# Reshaping a nanobody against a DUF3820 family protein

The target is a DUF3820 family protein, possibly a single domain of it: MHDLSFGLHAECLYFPRLLNDTTAPAMTPETLELLVTREMPFGKYKGRILADLPGPYLNWFAREGFPKGELGGLLALMQEIDHNGLSDLLDPLRAKHGKPKPRH

The starting nanobody, numbered sequentially along its chain, is: QVQLVESGGGLVQAGGTLKLSCAASGSTSGIVQMAWYRQAPGKQRELVASILIFGKIKYADSVKGRFTISKDNAENTLYLRMNSLKPEDTAVYYCKAMKPYYYTIPSYWGQGTQVTVSS

Folding the sequences together gives this model.
Amino acid sequence: MHDLSFGLHAECLYFPRLLNDTTAPAMTPETLELLVTREMPFGKYKGRILADLPGPYLNWFAREGFPKGELGGLLALMQEIDHNGLSDLLDPLRAKHGKPKPRH
Amino acid sequence: QVQLVESGGGLVQAGGTLKLSCAASGSTSGIVQMAWYRQAPGKQRELVASILIFGKIKYADSVKGRFTISKDNAENTLYLRMNSLKPEDTAVYYCKAMKPYYYTIPSYWGQGTQVTVSS
């Protein structure tokens, strides 16, 4: 069973929905860890860890398309976490890596 | 696939106690959140309590201090102990589990158990 949604945007290659990709790894706790360790490599929020990207920015990717490859998957996952109000799921991982939630 | 079966609902007088159970089966490894929701007639389904995989718990304000969520990981069973029940707690109570799948976090729902609190 596969779900996802994607689109196209100017900074990145189109990231098509991969509903039939049965070779993609199942999400693991180590995958969530990447959200607090990987930095956005381009754009308005270059240098921020992916977990600190604002919801509207993630939603823009969801409408226009996520980048191809691992970055696109992590951005999609972060958007899903944010959309479902699950951001606190990352708290133990943030503590592990010294990346506390930003102030408002 | 995750299947959820709720039990423990029933009719109880105001001030009474009930304990709901939700047995999870199927591919339960990797569940990151479980929760209880409720829906009264004519109202939207609302969160009652949730528990994350590492134990962080949230409650709706209307049930804080009266309800306790817990999970038995060995039995893959979620519980809701409901004390000091009020007529406004009358609703169908639903169990939810969230399990990541690739780049999404789908939800799985039980069919619900009726709780009726008489005045």
């Amino acid at each position: 069973m596969h779900d996802l949604s994607f689109g196209l945007h100017a900074e990145c290659l189109y990231f098509p929905r991969l509903l039939n990709d049965t070779t993609a790894p199942a999400m693991t706790p180590e995958t969530l860890e990447l959200l607090v360790t990987r930095e956005m490599p381009f754009g308005k929020y270059k240098g921020r860890i992916l977990a600190d990207l604002p919801g509207p920015y993630l939603n823009w990717f969801a409408r226009e398309g996520f980048p191809k490859g691992e970055l696109g998957g992590l951005l999609a996952l972060m958007q899903e976490i944010d959309h479902n109000g699950l951001s606190d799921l990352l708290d133990p991982l943030r503590a592990k890596h010294g990346k506390p939630k930003p102030r408002h | 696939q995750v299947q959820l079966v709720e039990s423990g609902g029933g009719l109880v007088q105001a001030g009474g106690t009930l304990k709901l159970s939700c047995a999870a089966s199927g591919s339960t490894s990797g569940i990151v959140q479980m929760a209880w929701y409720r829906q009264a007639p004519g109202k939207q389904r609302e969160l009652v309590a949730s528990i994350l995989i590492f134990g962080k718990i949230k409650y709706a304000d209307s049930v804080k201090g009266r309800f306790t969520i817990s999970k038995d990981n060995a039995e893959n069973t979620l519980y809701l102990r409901m004390n000091s029940l009020k007529p406004e707690d009358t609703a169908v109570y639903y169990c939810k589990a969230m399990k990541p799948y690739y780049y999404t976090i789908p939800s799985y729902w039980g069919q619900g158990t009726q709780v009726t609190v008489s005045s």

All structures and binding outcomes here are model predictions, and experiments might show something different.

## Round 1

Is a variant with F54G, P100I, Y101T and Y103S worth pursuing for binding?

Prediction: No, it binds far worse than the starting design.

In the starting binder, F54 in CDR2 rests against the target's D88, L89 and P92. In CDR3, P100 meets target M27, Y103 covers target G73, and Y101 has no consistent partner. The variant cannot be placed reliably. Losing three aromatic rings may be costly, but four simultaneous mutations leave the blame unassigned.

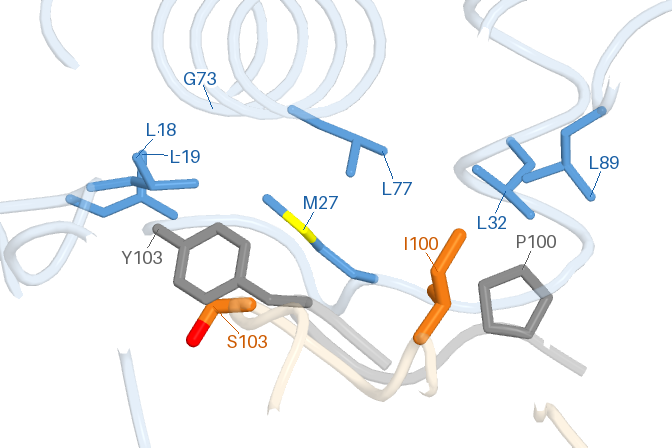
Y103S and P100I near target M27, L32, G73 and L77, with old side chains gray, new ones orange and target residues blue. Each close-up shows one of several predicted models, with close polar atoms joined by dashes; the text follows the consensus of the predictions, so the two can differ.

## Round 2

Is binding worse or better with Y102Q and I105H?

Prediction: Much worse.

The binder's Y102 lies against target A24 and P25, while its I105 nestles among the helical target residues L77, E80, I81 and L86. With both replaced, the binding arrangement becomes uncertain. That largely nonpolar patch plausibly suits isoleucine better than polar histidine, though Y102Q may contribute too.

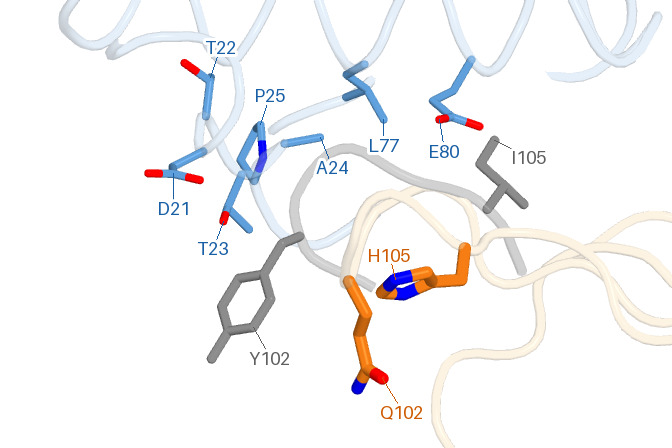
Y102Q and I105H with target A24, P25, L77 and E80.

## Round 3

What is the expected binding outcome of F54P with Y101L?

Prediction: Probably greatly diminished binding.

Proline removes the binder's ring from target D88, L89 and P92 and constrains the CDR2 backbone, while leucine replaces a tyrosine with no regular contact. No dependable complex emerges, and either mutation could be responsible.

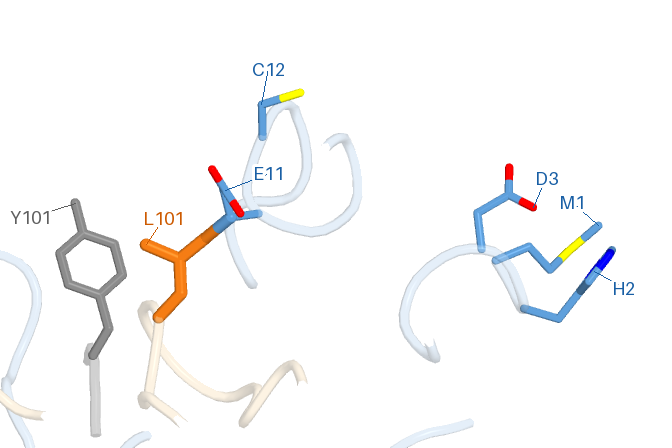
Y101L with target M1, H2, D3, E11 and C12.

## Round 4

Is there any binding benefit from Y101G alone?

Prediction: None. It is a severe liability.

The binder's Y101 has no stable hold on the target, yet without it the model cannot settle on a pose. Contacts do not explain this. The tyrosine may help support the shape of CDR3, which could also matter in rounds 1 and 3.

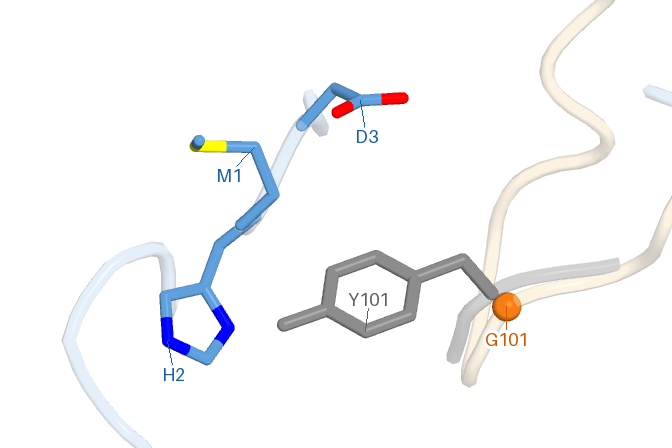
Y101G, laid onto the earlier pose, with target M1, H2 and D3.

## Round 5

Where does a variant with Y102H and I105W stand against the working design, still the original sequence?

Prediction: Far behind it in binding.

Histidine replaces the binder's tyrosine beside target A24 and P25, and tryptophan replaces the isoleucine among target L77, E80, I81 and L86. The resulting placement is unreliable. Tryptophan is hydrophobic but much bulkier, so shape may matter here, although its effect cannot be separated from that of Y102H.

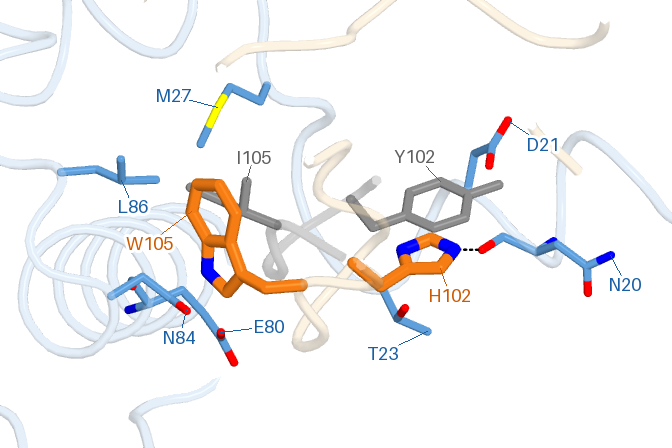
I105W and Y102H with target T23, M27, E80, N84 and L86.

## Round 6

Can P100I alone out-bind the working design?

Prediction: Yes, it can.

Where the binder's proline met target M27, isoleucine reaches the helical L32. A branched hydrophobic side chain is a natural partner for leucine, which may explain the gain. The loss in round 1 therefore probably comes from the accompanying mutations. P100I enters the working design.

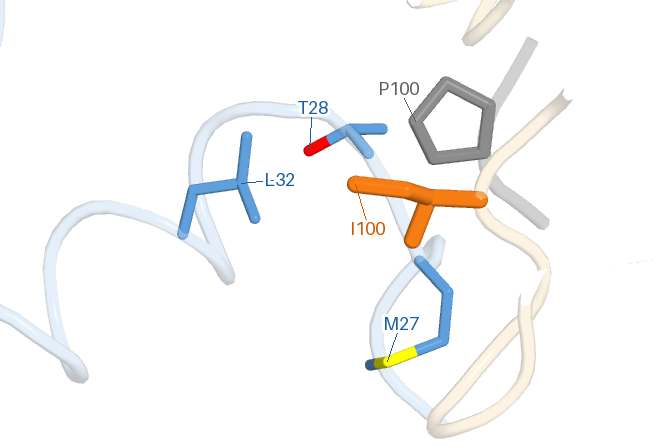
P100I with target M27, T28 and L32.

## Round 7

Is the combination of G30Q, F54I, K56L and Y103T worth pursuing?

Prediction: No, it binds much more weakly.

In the working design, G30 in CDR1 only grazes target P29, but F54 covers target L89 and P92, K56 forms a salt bridge with target D88, and Y103 spans target G73, L74 and L77. The variant has no convincing pose. Giving up two rings and a charge pair together may remove too much support.

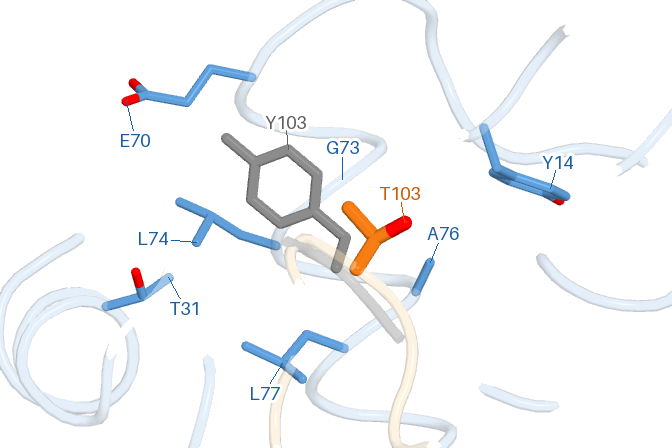
Y103T, laid onto the earlier pose, with target T31, G73, L74 and L77.

## Round 8

Is binding worse or better with K56L and Y103R?

Prediction: Worse, by a wide margin.

The binder's L56 still touches target D88 but cannot form a salt bridge. Its R103 keeps target G73 and picks up A76, while losing L74 and L77. New contacts from binder L52, F54 and K58, to target L89, L93 and D88 respectively, do not rescue it. The lost charge pairing and leucine coverage are both plausible causes.

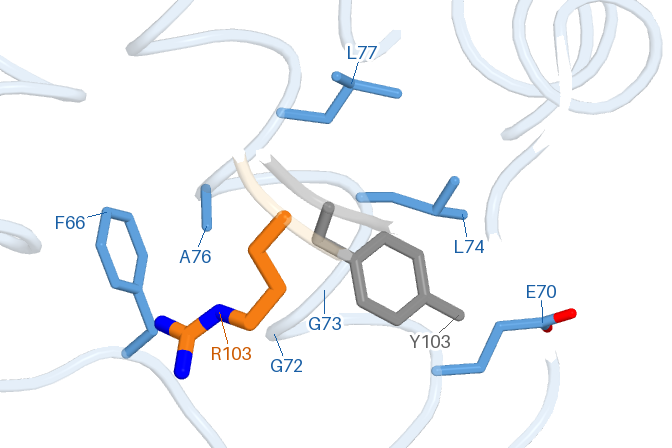
Y103R with target G73, L74, A76 and L77.

## Round 9

What binding outcome should we expect from F54A with Y103K?

Prediction: Probably a steep decline.

Alanine offers little to cover target L89 and P92, and lysine brings a charge to the nonpolar surface of target G73, L74 and L77. The model finds no trustworthy arrangement. Both sites may favor a broad ring, though neither is tested alone.

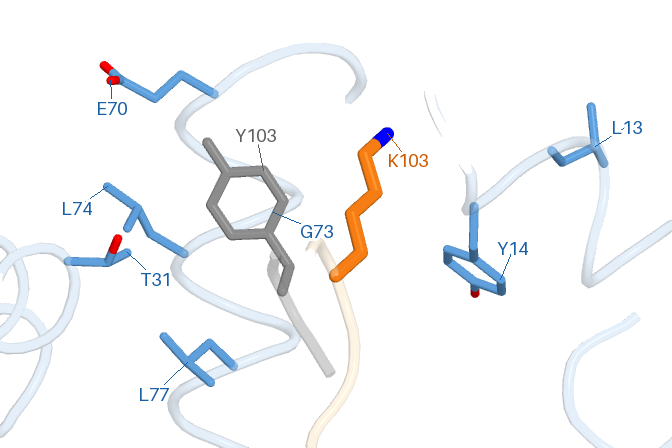
Y103K, laid onto the earlier pose, with target G73, L74 and L77.

## Round 10

Does S29F bring any binding benefit?

Prediction: No real benefit, and no real harm.

The binder's S29 in CDR1 has no lasting contact, and phenylalanine only brushes target M27. A hydrophobic ring presumably adds little when so little of it meets the target. The working design keeps serine.

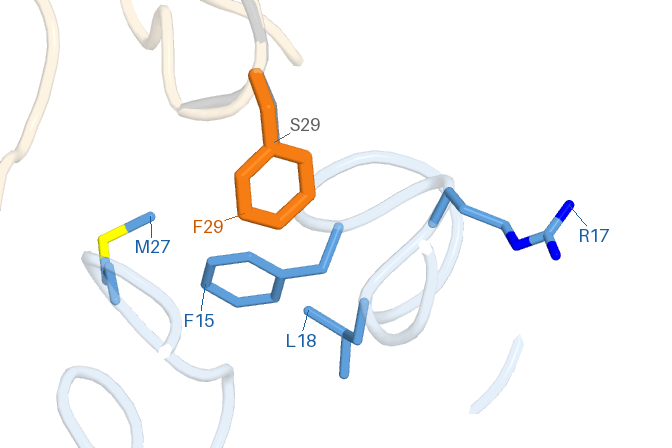
S29F, with the old binder laid onto the new pose, near target F15, R17, L18 and M27.

## Round 11

Where do M98L and I105G leave binding relative to the working design?

Prediction: A long way behind.

The binder's M98 in CDR3 lies against target N84 and L86, next to the patch that I105 fills. Leucine shortens the reach of the first, glycine removes the second side chain altogether, and the pose becomes doubtful. Alongside histidine and tryptophan, this suggests that position 105 prefers a medium-sized aliphatic residue, though each test includes another mutation.

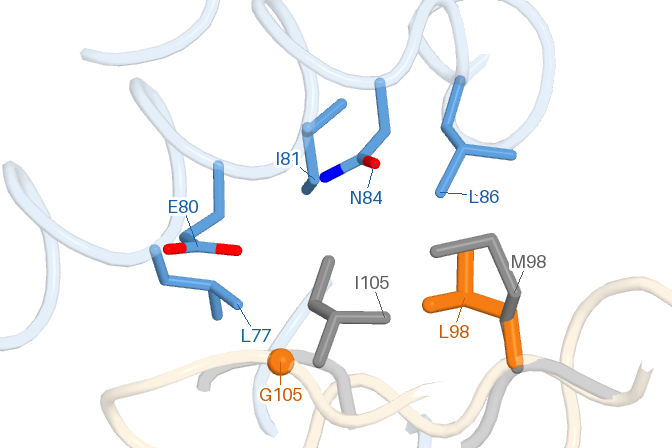
I105G and M98L, laid onto the earlier pose, with target L77, E80, I81, N84 and L86.

## Round 12

Can a variant with K56L and K58H out-bind the working design?

Prediction: No, it falls far short.

Both CDR2 lysines form salt bridges with target D88. Leucine is uncharged and histidine mostly so at neutral pH, and the variant cannot be positioned with confidence. The likely lesson is that this aspartate wants positive charge nearby.

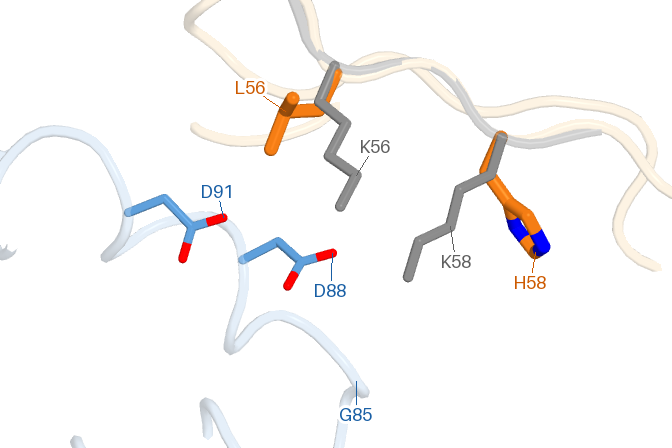
K56L and K58H, laid onto the earlier pose, with target G85, D88 and D91.

## Round 13

Are G30D, L52R, Y101H and Y102R together worth pursuing?

Prediction: No, they weaken binding greatly.

The binder's L52 in CDR2 merely leans on target D88. Arginine forms a salt bridge there, touches target L86 and L89, and hydrogen-bonds to the backbone of target G85. However, the pose shifts: binder position 102 loses target P16 and M27, and 101 loses its faint contact with M27. Position 30 still skims target P29. Attractive local contacts need not improve the whole design.

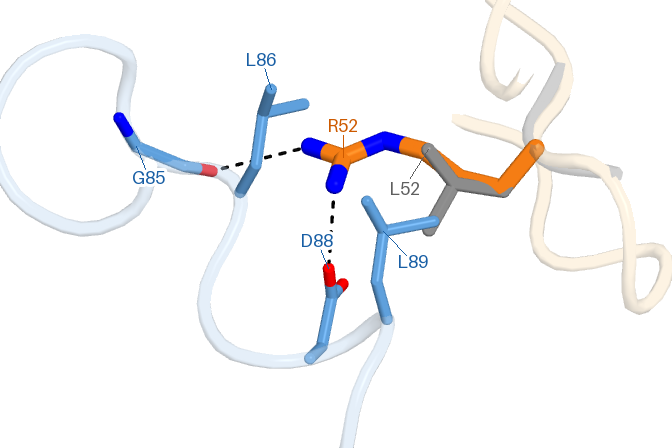
L52R, with the old binder laid onto the new pose, beside target G85, L86, D88 and L89.

## Round 14

Is binding worse or better with F54D and M98I?

Prediction: Far worse.

Aspartate replaces the binder's ring on target L89 and P92, close to the acidic D88 and D91. Isoleucine replaces the flexible methionine against target N84 and L86. No credible pose results. Lost ring coverage would fit every replacement of F54 so far, and charge repulsion or M98I may add to the damage.

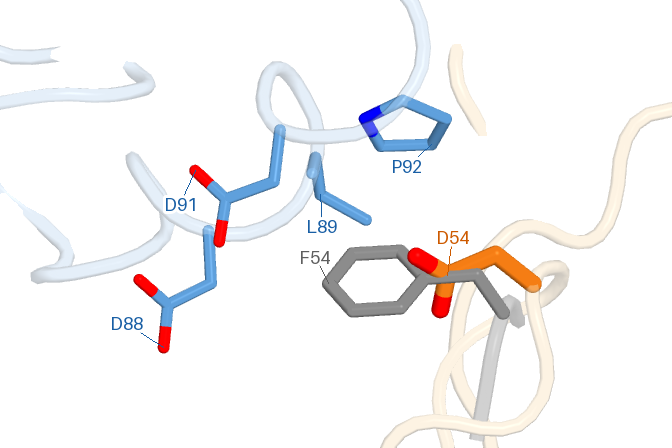
F54D with target D88, L89, D91 and P92.

## Round 15

What is the expected binding outcome of G30K with L52T?

Prediction: Probably diminished binding.

The binder shifts, so that position 30 grazes target L89 instead of P29, and position 52 leaves target D88 for M27. Binder Q33 loses target L86, and K56 loses its contact and salt bridge with D88. Disturbing that acidic site may explain the decline, whichever mutation drives the movement.

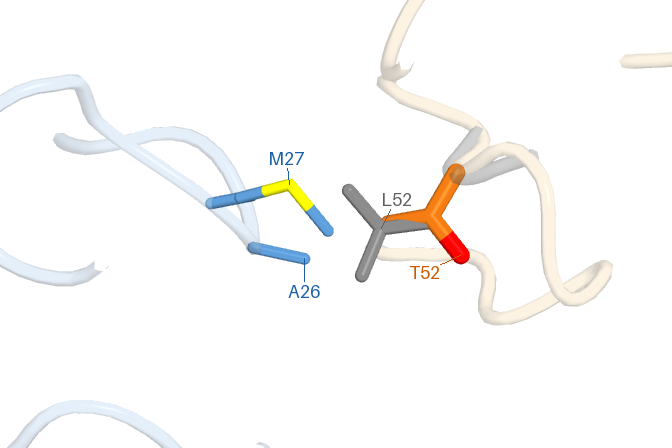
L52T, with the old binder laid onto the new pose, near target A26 and M27.

## Round 16

Is there any binding benefit from I53Y with F54Y?

Prediction: Yes, a large one.

The binder's I53 in CDR2 hardly reaches target L89, whereas Y53 lies against target L32 and L89 and hydrogen-bonds to the L89 backbone. Y54 preserves the ring contacts with target L89 and P92 and adds a hydrogen bond to the D88 backbone. Tyrosine seems to suit this helical surface by pairing a ring with a hydroxyl group, although the two mutations share the credit.

Elsewhere, the backbone of binder I105 gains a hydrogen bond to target E80, while binder Q33, K56 and M98 lose close packing with target L86, D88 and N84 respectively. Both tyrosines join the working design.

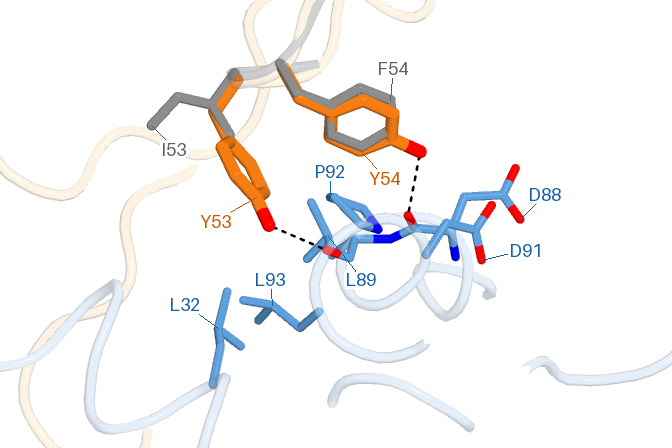
F54Y and I53Y, with the old binder laid onto the new pose, beside target L32, D88, L89 and P92.

## Round 17

Where does a variant with S29F, Q33R, I100L and Y102G stand against the working design?

Prediction: Ahead of it in binding.

The binder's L100 keeps target L32 and also reaches L77. Position 102 trades light contacts with target M27 and T31 for a light one with T31 alone. In CDR1, F29 has no regular partner, and R33 only brushes target L86, as glutamine does. The pose shifts, with binder T104 gaining a hydrogen bond to target E80 and I105 losing its packing there. Bridging two target leucines may help, but no mutation can take sole credit. All four are kept.

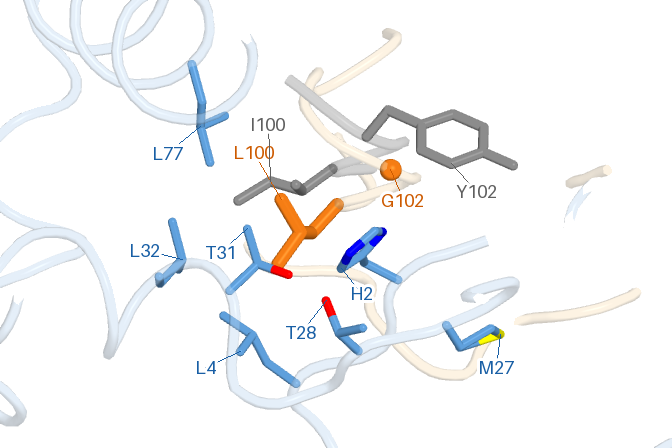
I100L and Y102G with target M27, T31, L32 and L77.

## What this target wants

The best design carries S29F, Q33R, I53Y, F54Y, Y102G and leucine in place of the original P100. It is predicted to bind far better than the start, with a confidently modelled interface.

Its sequence is: QVQLVESGGGLVQAGGTLKLSCAASGSTFGIVRMAWYRQAPGKQRELVASILYYGKIKYADSVKGRFTISKDNAENTLYLRMNSLKPEDTAVYYCKAMKLYGYTIPSYWGQGTQVTVSS

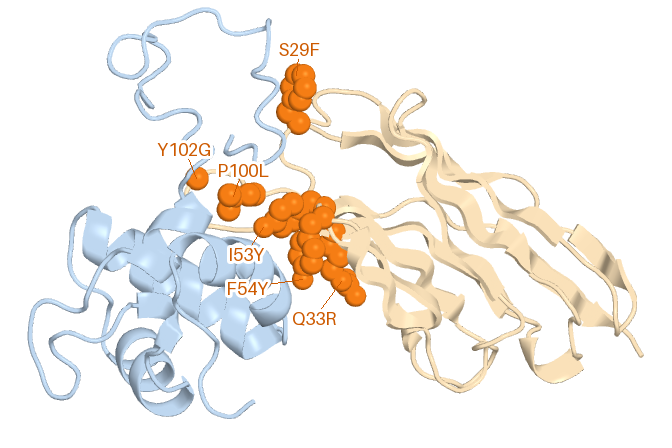
The final complex, with the target pale blue, the binder pale orange and side chains that differ from the start as orange spheres.

In CDR2, the predictions favor tyrosines at 53 and 54, covering target L89 and P92 and hydrogen-bonding to the backbone at L89 and D88. Binder V32 and L52 add nonpolar contact with L89. Positive charge is favored at 56 and 58, where both lysines pair with target D88 and K56 also reaches D91.

In CDR3, they favor hydrophobic side chains fitted to the target's helices: M98 on target L86, L100 between target L32 and L77, the Y103 ring over target T31, G73 and L74, and I105 against target L77 and I81. Binder T104 and the I105 backbone supply hydrogen bonds to target E80.

The predictions disfavor losing the rings at binder 54 or 103, neutralizing the lysines, or replacing I105 with something polar, tiny or bulky, though this evidence comes from combined mutations. Binder 29 appears tolerant, and 102 can do without its ring in the final setting. Y101 is best left in place, since removing its side chain alone sharply weakens predicted binding despite its scant contact with the target.